A nanobody against quinoa glutathione transferase

The starting design was a 120-residue nanobody (VHH), modelled against a mostly helical surface of glutathione transferase from Chenopodium quinoa. No experimental measurements were used; all structures and binding effects were computational predictions. Residues are numbered sequentially along each chain, not by an antibody scheme.

Target sequence: MANIVVWMEVKAHRFDPIATKLIHELLFTDFFGKEIDNAFVEENEAQLAKVLDVYKARLAMSKYLACKYFTLADLDHMPALQYLMRTKVKQLIDERPHVSAWCKDGLTRLAWEKVWALQEKRLKWLN

Starting binder sequence: EVQLVESGGGLVQAGGSLRLSCAASGFSFEYELTTWYRQAPGKEREWVAAIFLYDLTYYADSVKGRFTISRDNSKNTVYLQMNSLKPEDTAVYYCNVNVLLGIDGSLDYWGQGTQVTVSS

Folding the sequences together gives this model.
């Protein structure tokens, strides 16, 4: 329980600020008619790499961030990661095998949660 | 299936205000990119405002300072507050949600639209 809170704090203070900047610059700058600032991207990729090295070390010793089973500490990363994995940031994750495996597992679970929500709504409607 | 239902459109005099709502069933808005678009007769559909993860918001230049997008996750609803309305804001307004599934899948949902008419 305490480990879940710790890793959610790591997400909030270390991961999210960097993820926000990269998502905005890599995915939405072109949509809004602006040029991507490559220097800004490179700086934030370097910062993200440092965060991913911490995750790499943890995930080498544990299948999931907080403990041996999947928790909210893992799931809460996945909304942002589903976008980042569609950008060149994917390389930073994939070059870290334990982080890559963790990310793909989590994204599959998030996709399943969305599909299940759709199926549950339909079943209630048909009943 | 996912349904998006827009409401809040109507006839209003120039300078007036309207609040549009987009209510979803079958998924949660919290993590999904939601965009308001509008289409005037004979014109191409254009984006107006967007709200995204981390409460990031984006506005087209033509509506900046007049429109505000927001989200109430407890009601599973996204709002577009439209102030200082002009006749050129007259259009059918559509809510769009792009739902990502994993690394390479996505689902794109549109509401049926709500008419906004601004008279001078």
């Amino acid at each position: 329980m305490a480990n879940i809170v710790v890793w959610m704090e790591v997400k909030a203070h270390r991961f999210d600020p960097i993820a926000t900047k990269l998502i905005h610059e890599l995915l939405f700058t072109d949509f809004f008619g602006k040029e991507i600032d490559n220097a800004f991207v490179e700086e934030n990729e370097a910062q993200l790499a440092k965060v991913l090295d911490v995750y790499k070390a943890r995930l080498a010793m544990s299948k999931y961030l907080a403990c041996k089973y999947f928790t909210l500490a893992d799931l809460d990363h996945m909304p942002a990661l589903q976008y980042l994995m569609r950008t060149k940031v994917k390389q930073l994750i994939d070059e870290r095998p334990h982080v890559s495996a963790w990310c793909k597992d989590g994204l599959t679970r998030l996709a399943w949660e969305k599909v299940w929500a759709l199926q549950e709504k339909r079943l209630k409607w048909l009943n | 299936e996912v349904q998006l239902v827009e409401s809040g459109g109507g006839l209003v005099q120039a300078g007036g205000s309207l609040r549009l709502s987009c209510a979803a069933s079958g998924f949660s808005f919290e993590y999904e990119l939601t965009t308001w678009y509008r289409q005037a007769p004979g014109k191409e559909r254009e984006w107006v405002a967007a709200i995204f993860l981390y409460d990031l918001t984006y506005y087209a230049d033509s509506v900046k300072g007049r429109f505000t997008i927001s989200r109430d996750n407890s009601k599973n609803t996204v709002y577009l507050q439209m102030n200082s309305l002009k006749p050129e804001d007259t259009a059918v307004y559509y809510c769009n949600v792009n739902v990502l599934l994993g690394i390479d899948g996505s689902l794109d949902y549109w509401g049926q639209g709500t008419q906004v008419t601004v008279s001078s």

The binder's CDR2 lay along the target's D16 to F32 stretch and reached P79, A80 and Y83, with binder Y54 and Y58 hydrogen bonded to target D16 and H24, respectively. In CDR1, E32 formed a salt bridge with target K114, while the CDR3 backbone hydrogen bonded to target R86 and K114. Framework residues V2 and W47 rested on target L118 and F31/F32, respectively. Each step mutated the best design so far, the incumbent, and was compared with it.

Step 1 introduced V99E in CDR3, where the valine had grazed target K114. With this mutation, the binder was predicted to bind less strongly. The glutamate found no steady partner, and backbone hydrogen bonds from binder L100 to target K114 and from binder G102 to target R86 were lost. The charge may have disturbed the loop's shape.

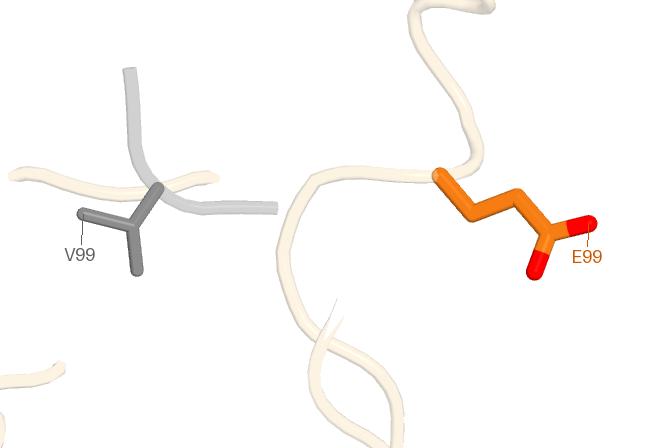
V99E with the old binder laid onto the new pose, the old side chain gray and the new orange; target residues, blue in other close-ups, are too distant to be drawn. These views use one predicted model apiece and draw its polar contacts as dashes; a bond that most other predictions lack is treated as absent in the text.

Step 2 made Y58I in CDR2, replacing a tyrosine that hydrogen bonded to target H24 and packed against H24, F28 and F32. Predicted affinity was about the same, and the incumbent stayed. The isoleucine lost H24 but kept both phenylalanines and reached target K34. Nonpolar packing apparently sufficed without the hydrogen bond.

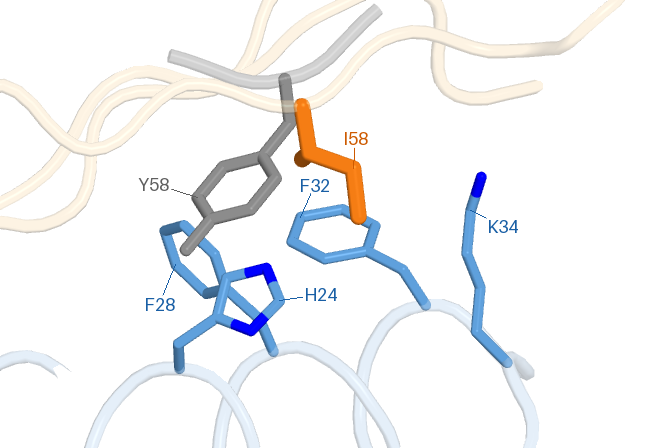
Y58I with target H24, F28, F32 and K34.

Step 3 combined G26S/I103D. G26 in CDR1 had only brushed target A117, L118 and K121, and I103 in CDR3 had bonded to target R86 through its backbone. Modelled engagement likely remained steady, and the pair was not kept. The serine packed against L118 and K121, and binder S25 gained a hydrogen bond to K121. The aspartate lost the backbone bond and formed no salt bridge with R86, so gains and losses may have cancelled.

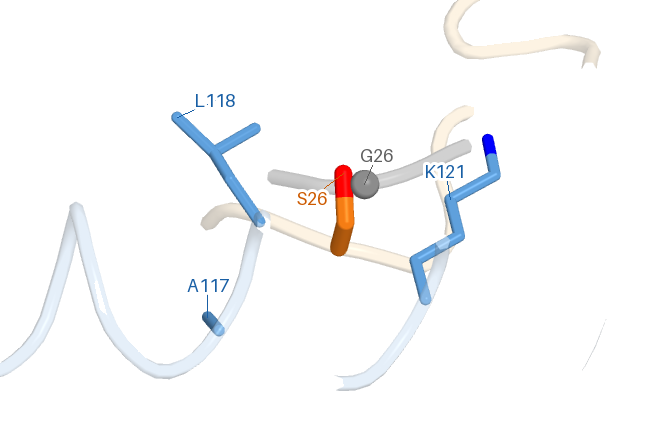
G26S with target A117, L118 and K121.

Step 4 tested Y58F/I103W, at the binder positions facing target H24, F28 and F32 and target R86, respectively. Predicted binding was diminished. The phenylalanine kept its packing without the H24 hydrogen bond, while the tryptophan kept the backbone bond and added contacts with target K104 and L107. Since Y58I had lost the H24 bond without penalty, the contacts gave no clear explanation.

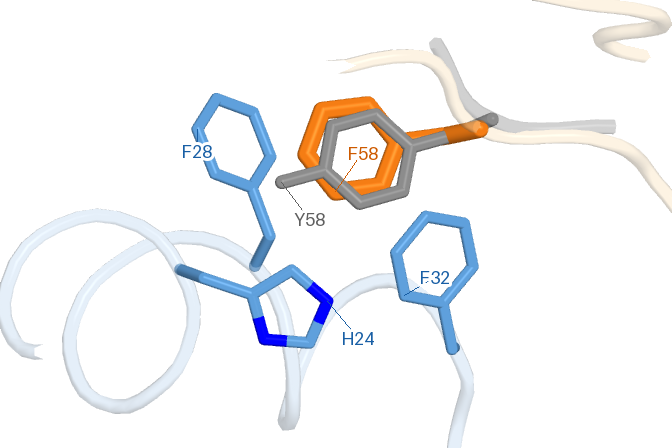
Y58F with target H24, F28 and F32.

Step 5 placed D104Y in CDR3, where the aspartate had lain at the fringe of target R86. The binder was expected to bind about as strongly, and the incumbent was retained. The tyrosine was equally peripheral, suggesting that neither charge nor ring contributed much here.

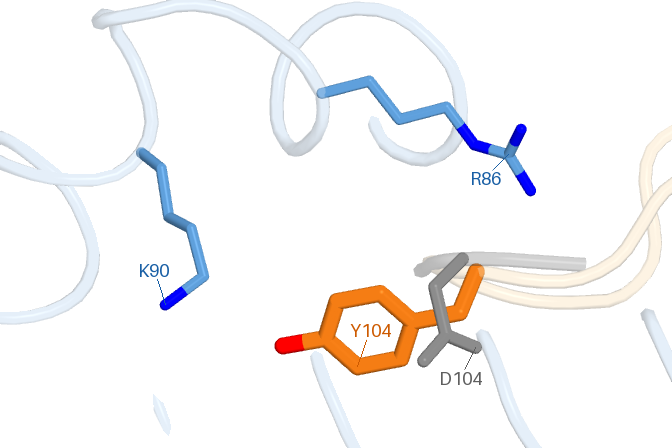
D104Y with target R86 and K90.

Step 6 paired E32D/G102T, altering the binder's salt bridge to target K114 and a CDR3 glycine whose backbone bonded to target R86. Computed affinity decreased. The aspartate kept the salt bridge, but the threonine lost the backbone bond and only skimmed target R86 and A111. A branched side chain may have restricted a turn that suited glycine, although the mutations were not separated.

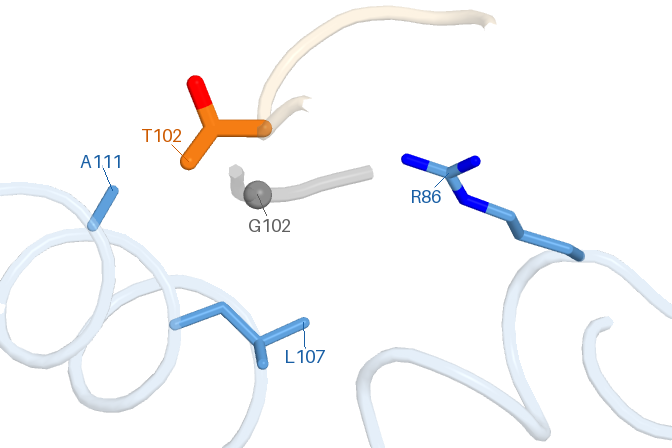
G102T with target R86, L107 and A111.

Step 7 introduced L100A/S106D in CDR3. The leucine had packed against target Q82, Y83 and R86 and bonded to K114 through its backbone, while the serine had scarcely reached R86. Modelled engagement likely intensified, and this variant became the incumbent. The aspartate formed a salt bridge with R86, and the alanine kept all its partners except R86. Binder L101 gained contact with target V115, though binder G105 lost its backbone bond to R86. The smaller side chain may have freed the arginine to pair with the new acid, but neither mutation was tested alone.

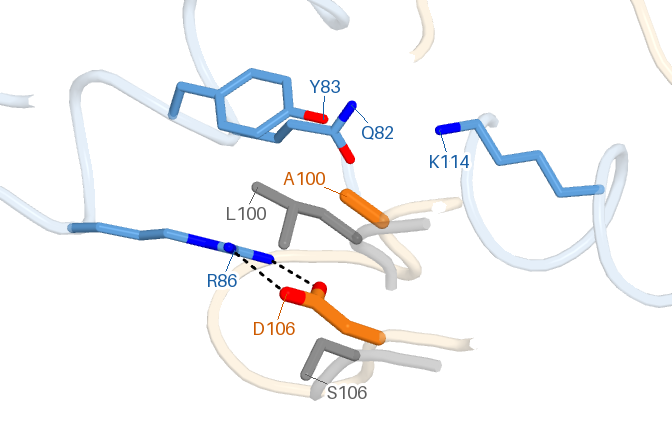
L100A/S106D with target Q82, Y83, R86 and K114.

Step 8 made E32Y, replacing the CDR1 glutamate paired with target K114. Predicted binding was greatly diminished. The salt bridge disappeared, the tyrosine made only glancing contact with target Y83 and V115, and the pose shifted, with binder A100 no longer packing on target Q82 and Y83. The charge pair probably helped to position the binder, a role that a bulky neutral ring could not fill.

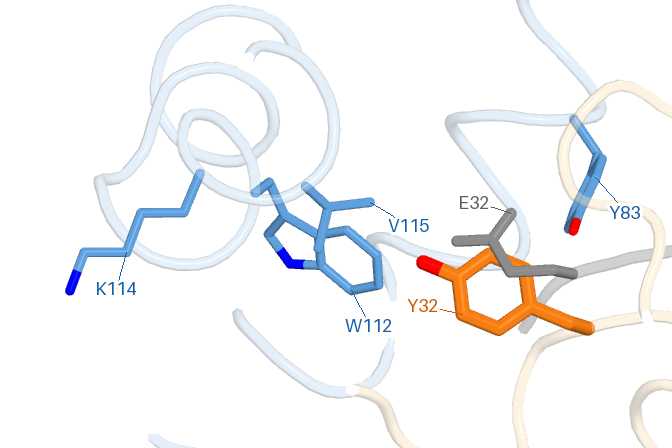
E32Y with target Y83, W112, K114 and V115.

Step 9 combined E32D/L107F, changing the same acid and a CDR3 leucine that lightly touched target L118. The binder was predicted to bind about as strongly, so the incumbent stood. The salt bridge to target K114 persisted, and the phenylalanine packed against L118. A shorter acid thus seemed acceptable, which pointed tentatively to G102T as the liability in step 6.

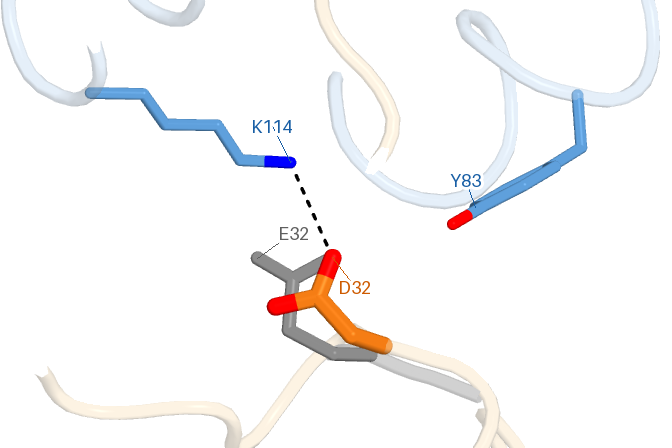
E32D with target Y83 and K114.

Step 10 tested L56V/G102I. L56 in CDR2 had packed against target T20 and H24, and the backbone of G102 was by now bonded to target Q82 as well as R86. Predicted affinity decreased. The valine retained only marginal contact with T20, and binder Y54 lost contact with target A19 and I23. The isoleucine rested on target L107 but lost the backbone bonds, much as threonine had. Either mutation could have been responsible.

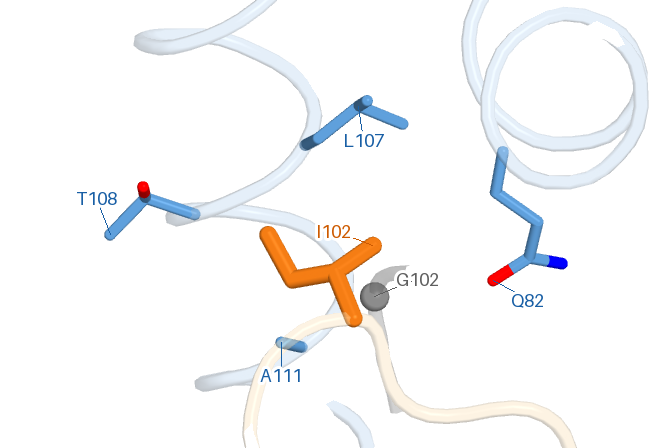
G102I with target Q82, L107, T108 and A111.

Step 11 introduced L33Y/Y58T. L33 in CDR1 had packed against target F28, and Y58 against H24, F28 and F32, with its hydrogen bond to H24. Modelled engagement likely faded sharply. The pose shifted, and although the new tyrosine still met F28, the threonine kept only F32. Threonine may have been too small and polar for a patch that accepted isoleucine, or the larger residue at binder position 33 may have displaced the binder.

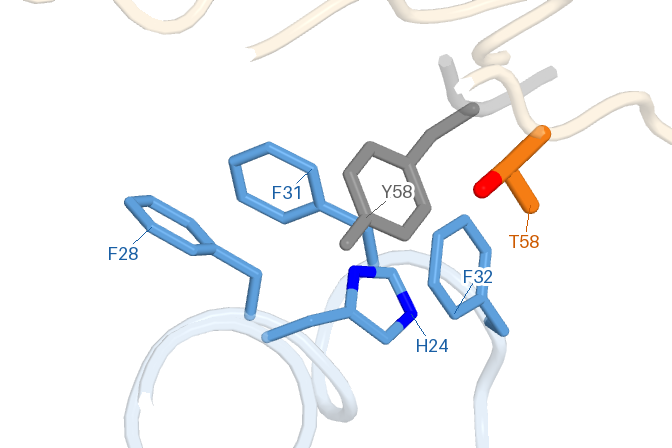
Y58T with target H24, F28, F31 and F32.

Step 12 paired Y31K/L101R. Y31 in CDR1 had rested on target P79, and L101 in CDR3 on target K114 and V115. Computed binding was diminished. The lysine still reached P79, but the arginine lost the leucine's packing, and binder G102 and I103 lost their backbone bonds to the target. Added positive charge near target R86 and K114 was a plausible, though unisolated, cause.

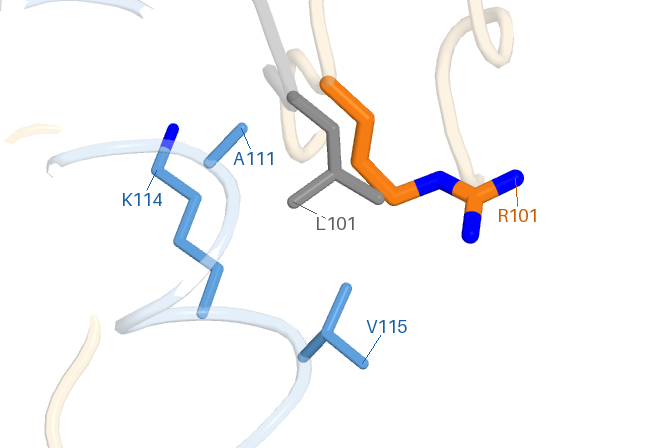
L101R with target A111, K114 and V115.

Step 13 made N98R/G105S in CDR3, at residues that had only grazed target Y83 and R86, respectively. The binder was predicted to bind more strongly, and this variant became the incumbent. The arginine remained marginal, whereas the backbone of S105 restored the bond to R86 lost in step 7. This may have reflected a better-settled loop, though the gain could not be assigned to either mutation.

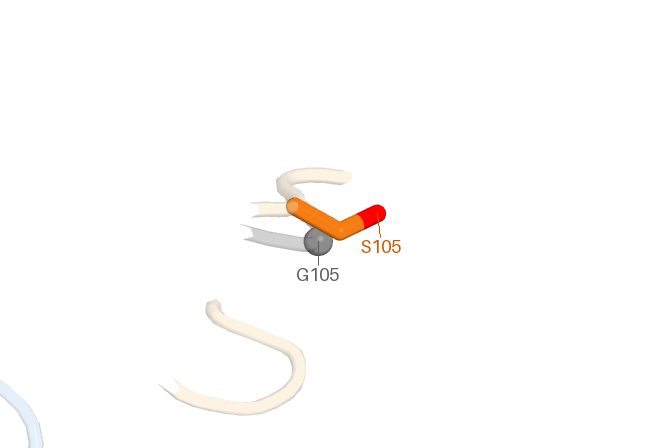
G105S, with no target residue close enough to be drawn.

Step 14 combined Y31M/Y54I. Y31 had contacted target P79, while Y54 had hydrogen bonded to target D16 and packed against D16, A19, T20, I23 and A80. Predicted affinity decreased. The methionine kept P79, but the isoleucine made no steady contact, and binder L56 lost target H24. Removal of the long ring and its hydroxyl was the likelier cause, though Y31M may have contributed.

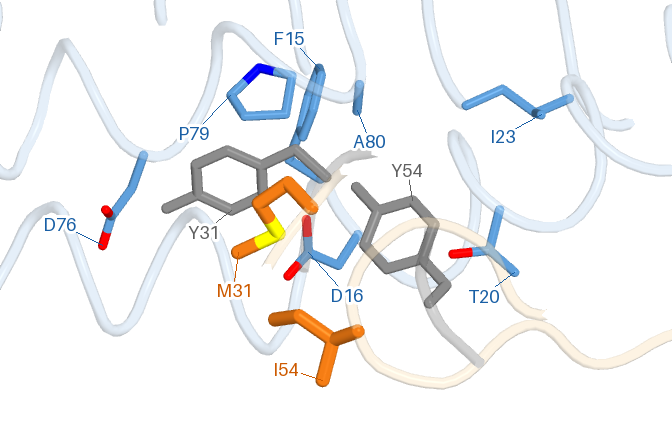
Y31M/Y54I with target F15, D16, T20, I23, D76, P79 and A80.

Step 15 introduced L107I at the CDR3 leucine bordering target L118. Modelled engagement likely remained steady, and the incumbent was kept. The isoleucine touched L118 just as lightly, consistent with a tolerant position at the edge of the interface.

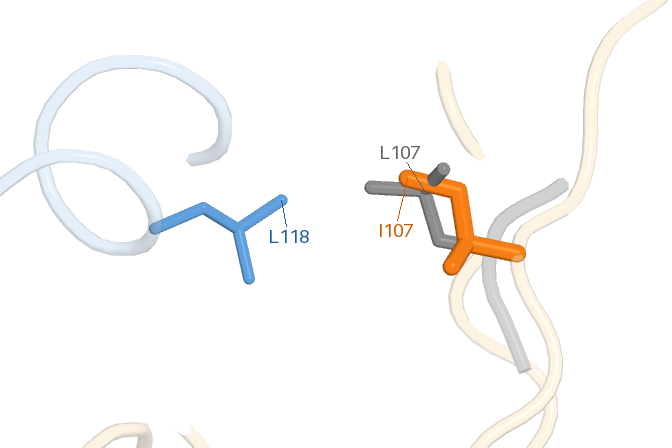
L107I with target L118.

Step 16 made F52A in CDR2, removing a ring that packed against target I23, F28 and Y83. Predicted binding was enhanced, and the variant became the incumbent. The alanine kept only F28, but neighbouring binder L53 took over the contacts with I23 and Y83. The phenylalanine had probably crowded this site, and its removal appeared to let the leucine settle in.

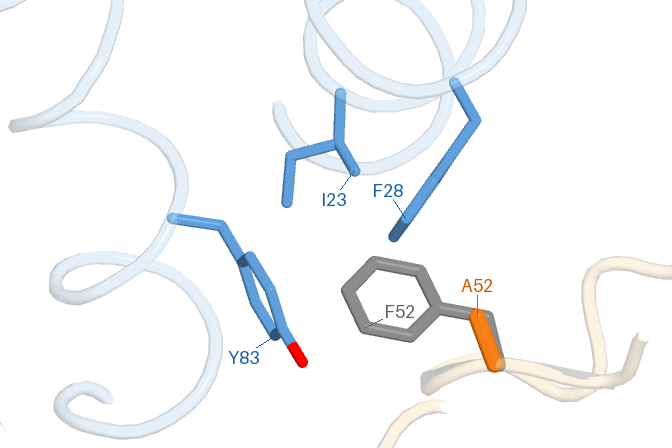
F52A with target I23, F28 and Y83.

The best design overall carried F52A/N98R/L100A/G105S/S106D. It was predicted to bind far more strongly than the starting design, and its interface was modelled with confidence.

Final binder sequence: EVQLVESGGGLVQAGGSLRLSCAASGFSFEYELTTWYRQAPGKEREWVAAIALYDLTYYADSVKGRFTISRDNSKNTVYLQMNSLKPEDTAVYYCNVRVALGIDSDLDYWGQGTQVTVSS

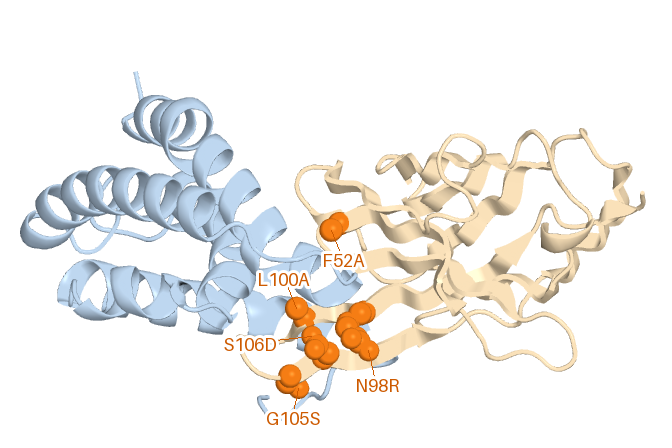
The final complex, with the target pale blue, the binder pale orange and side chains that differ from the start as orange spheres.

Overall, the predictions favored acidic partners for the target's two central basic residues: glutamate, or apparently aspartate, at binder position 32 for K114, and aspartate at 106 for R86. They also favored a CDR3 backbone able to hydrogen bond to those residues and to target Q82, as in the loop with V99, A100, L101, G102 and S105. On the target's nonpolar face, they favored a small residue at binder position 52 beside L53, tyrosine at 54 reaching target D16, leucines at 33 and 56, and tyrosine or isoleucine at 58 covering target F28 and F32. Binder positions 104 and 107 appeared tolerant.

The predictions disfavored tyrosine in place of the acid at binder position 32 and glutamate at 99. Less certainly, because the mutations came in pairs, they argued against branched residues at 102, arginine at 101, shorter side chains at 54 and 56, and the L33Y/Y58T combination. Added bulk brought no predicted gain, whereas a smaller side chain could help when a neighbour was able to take its place.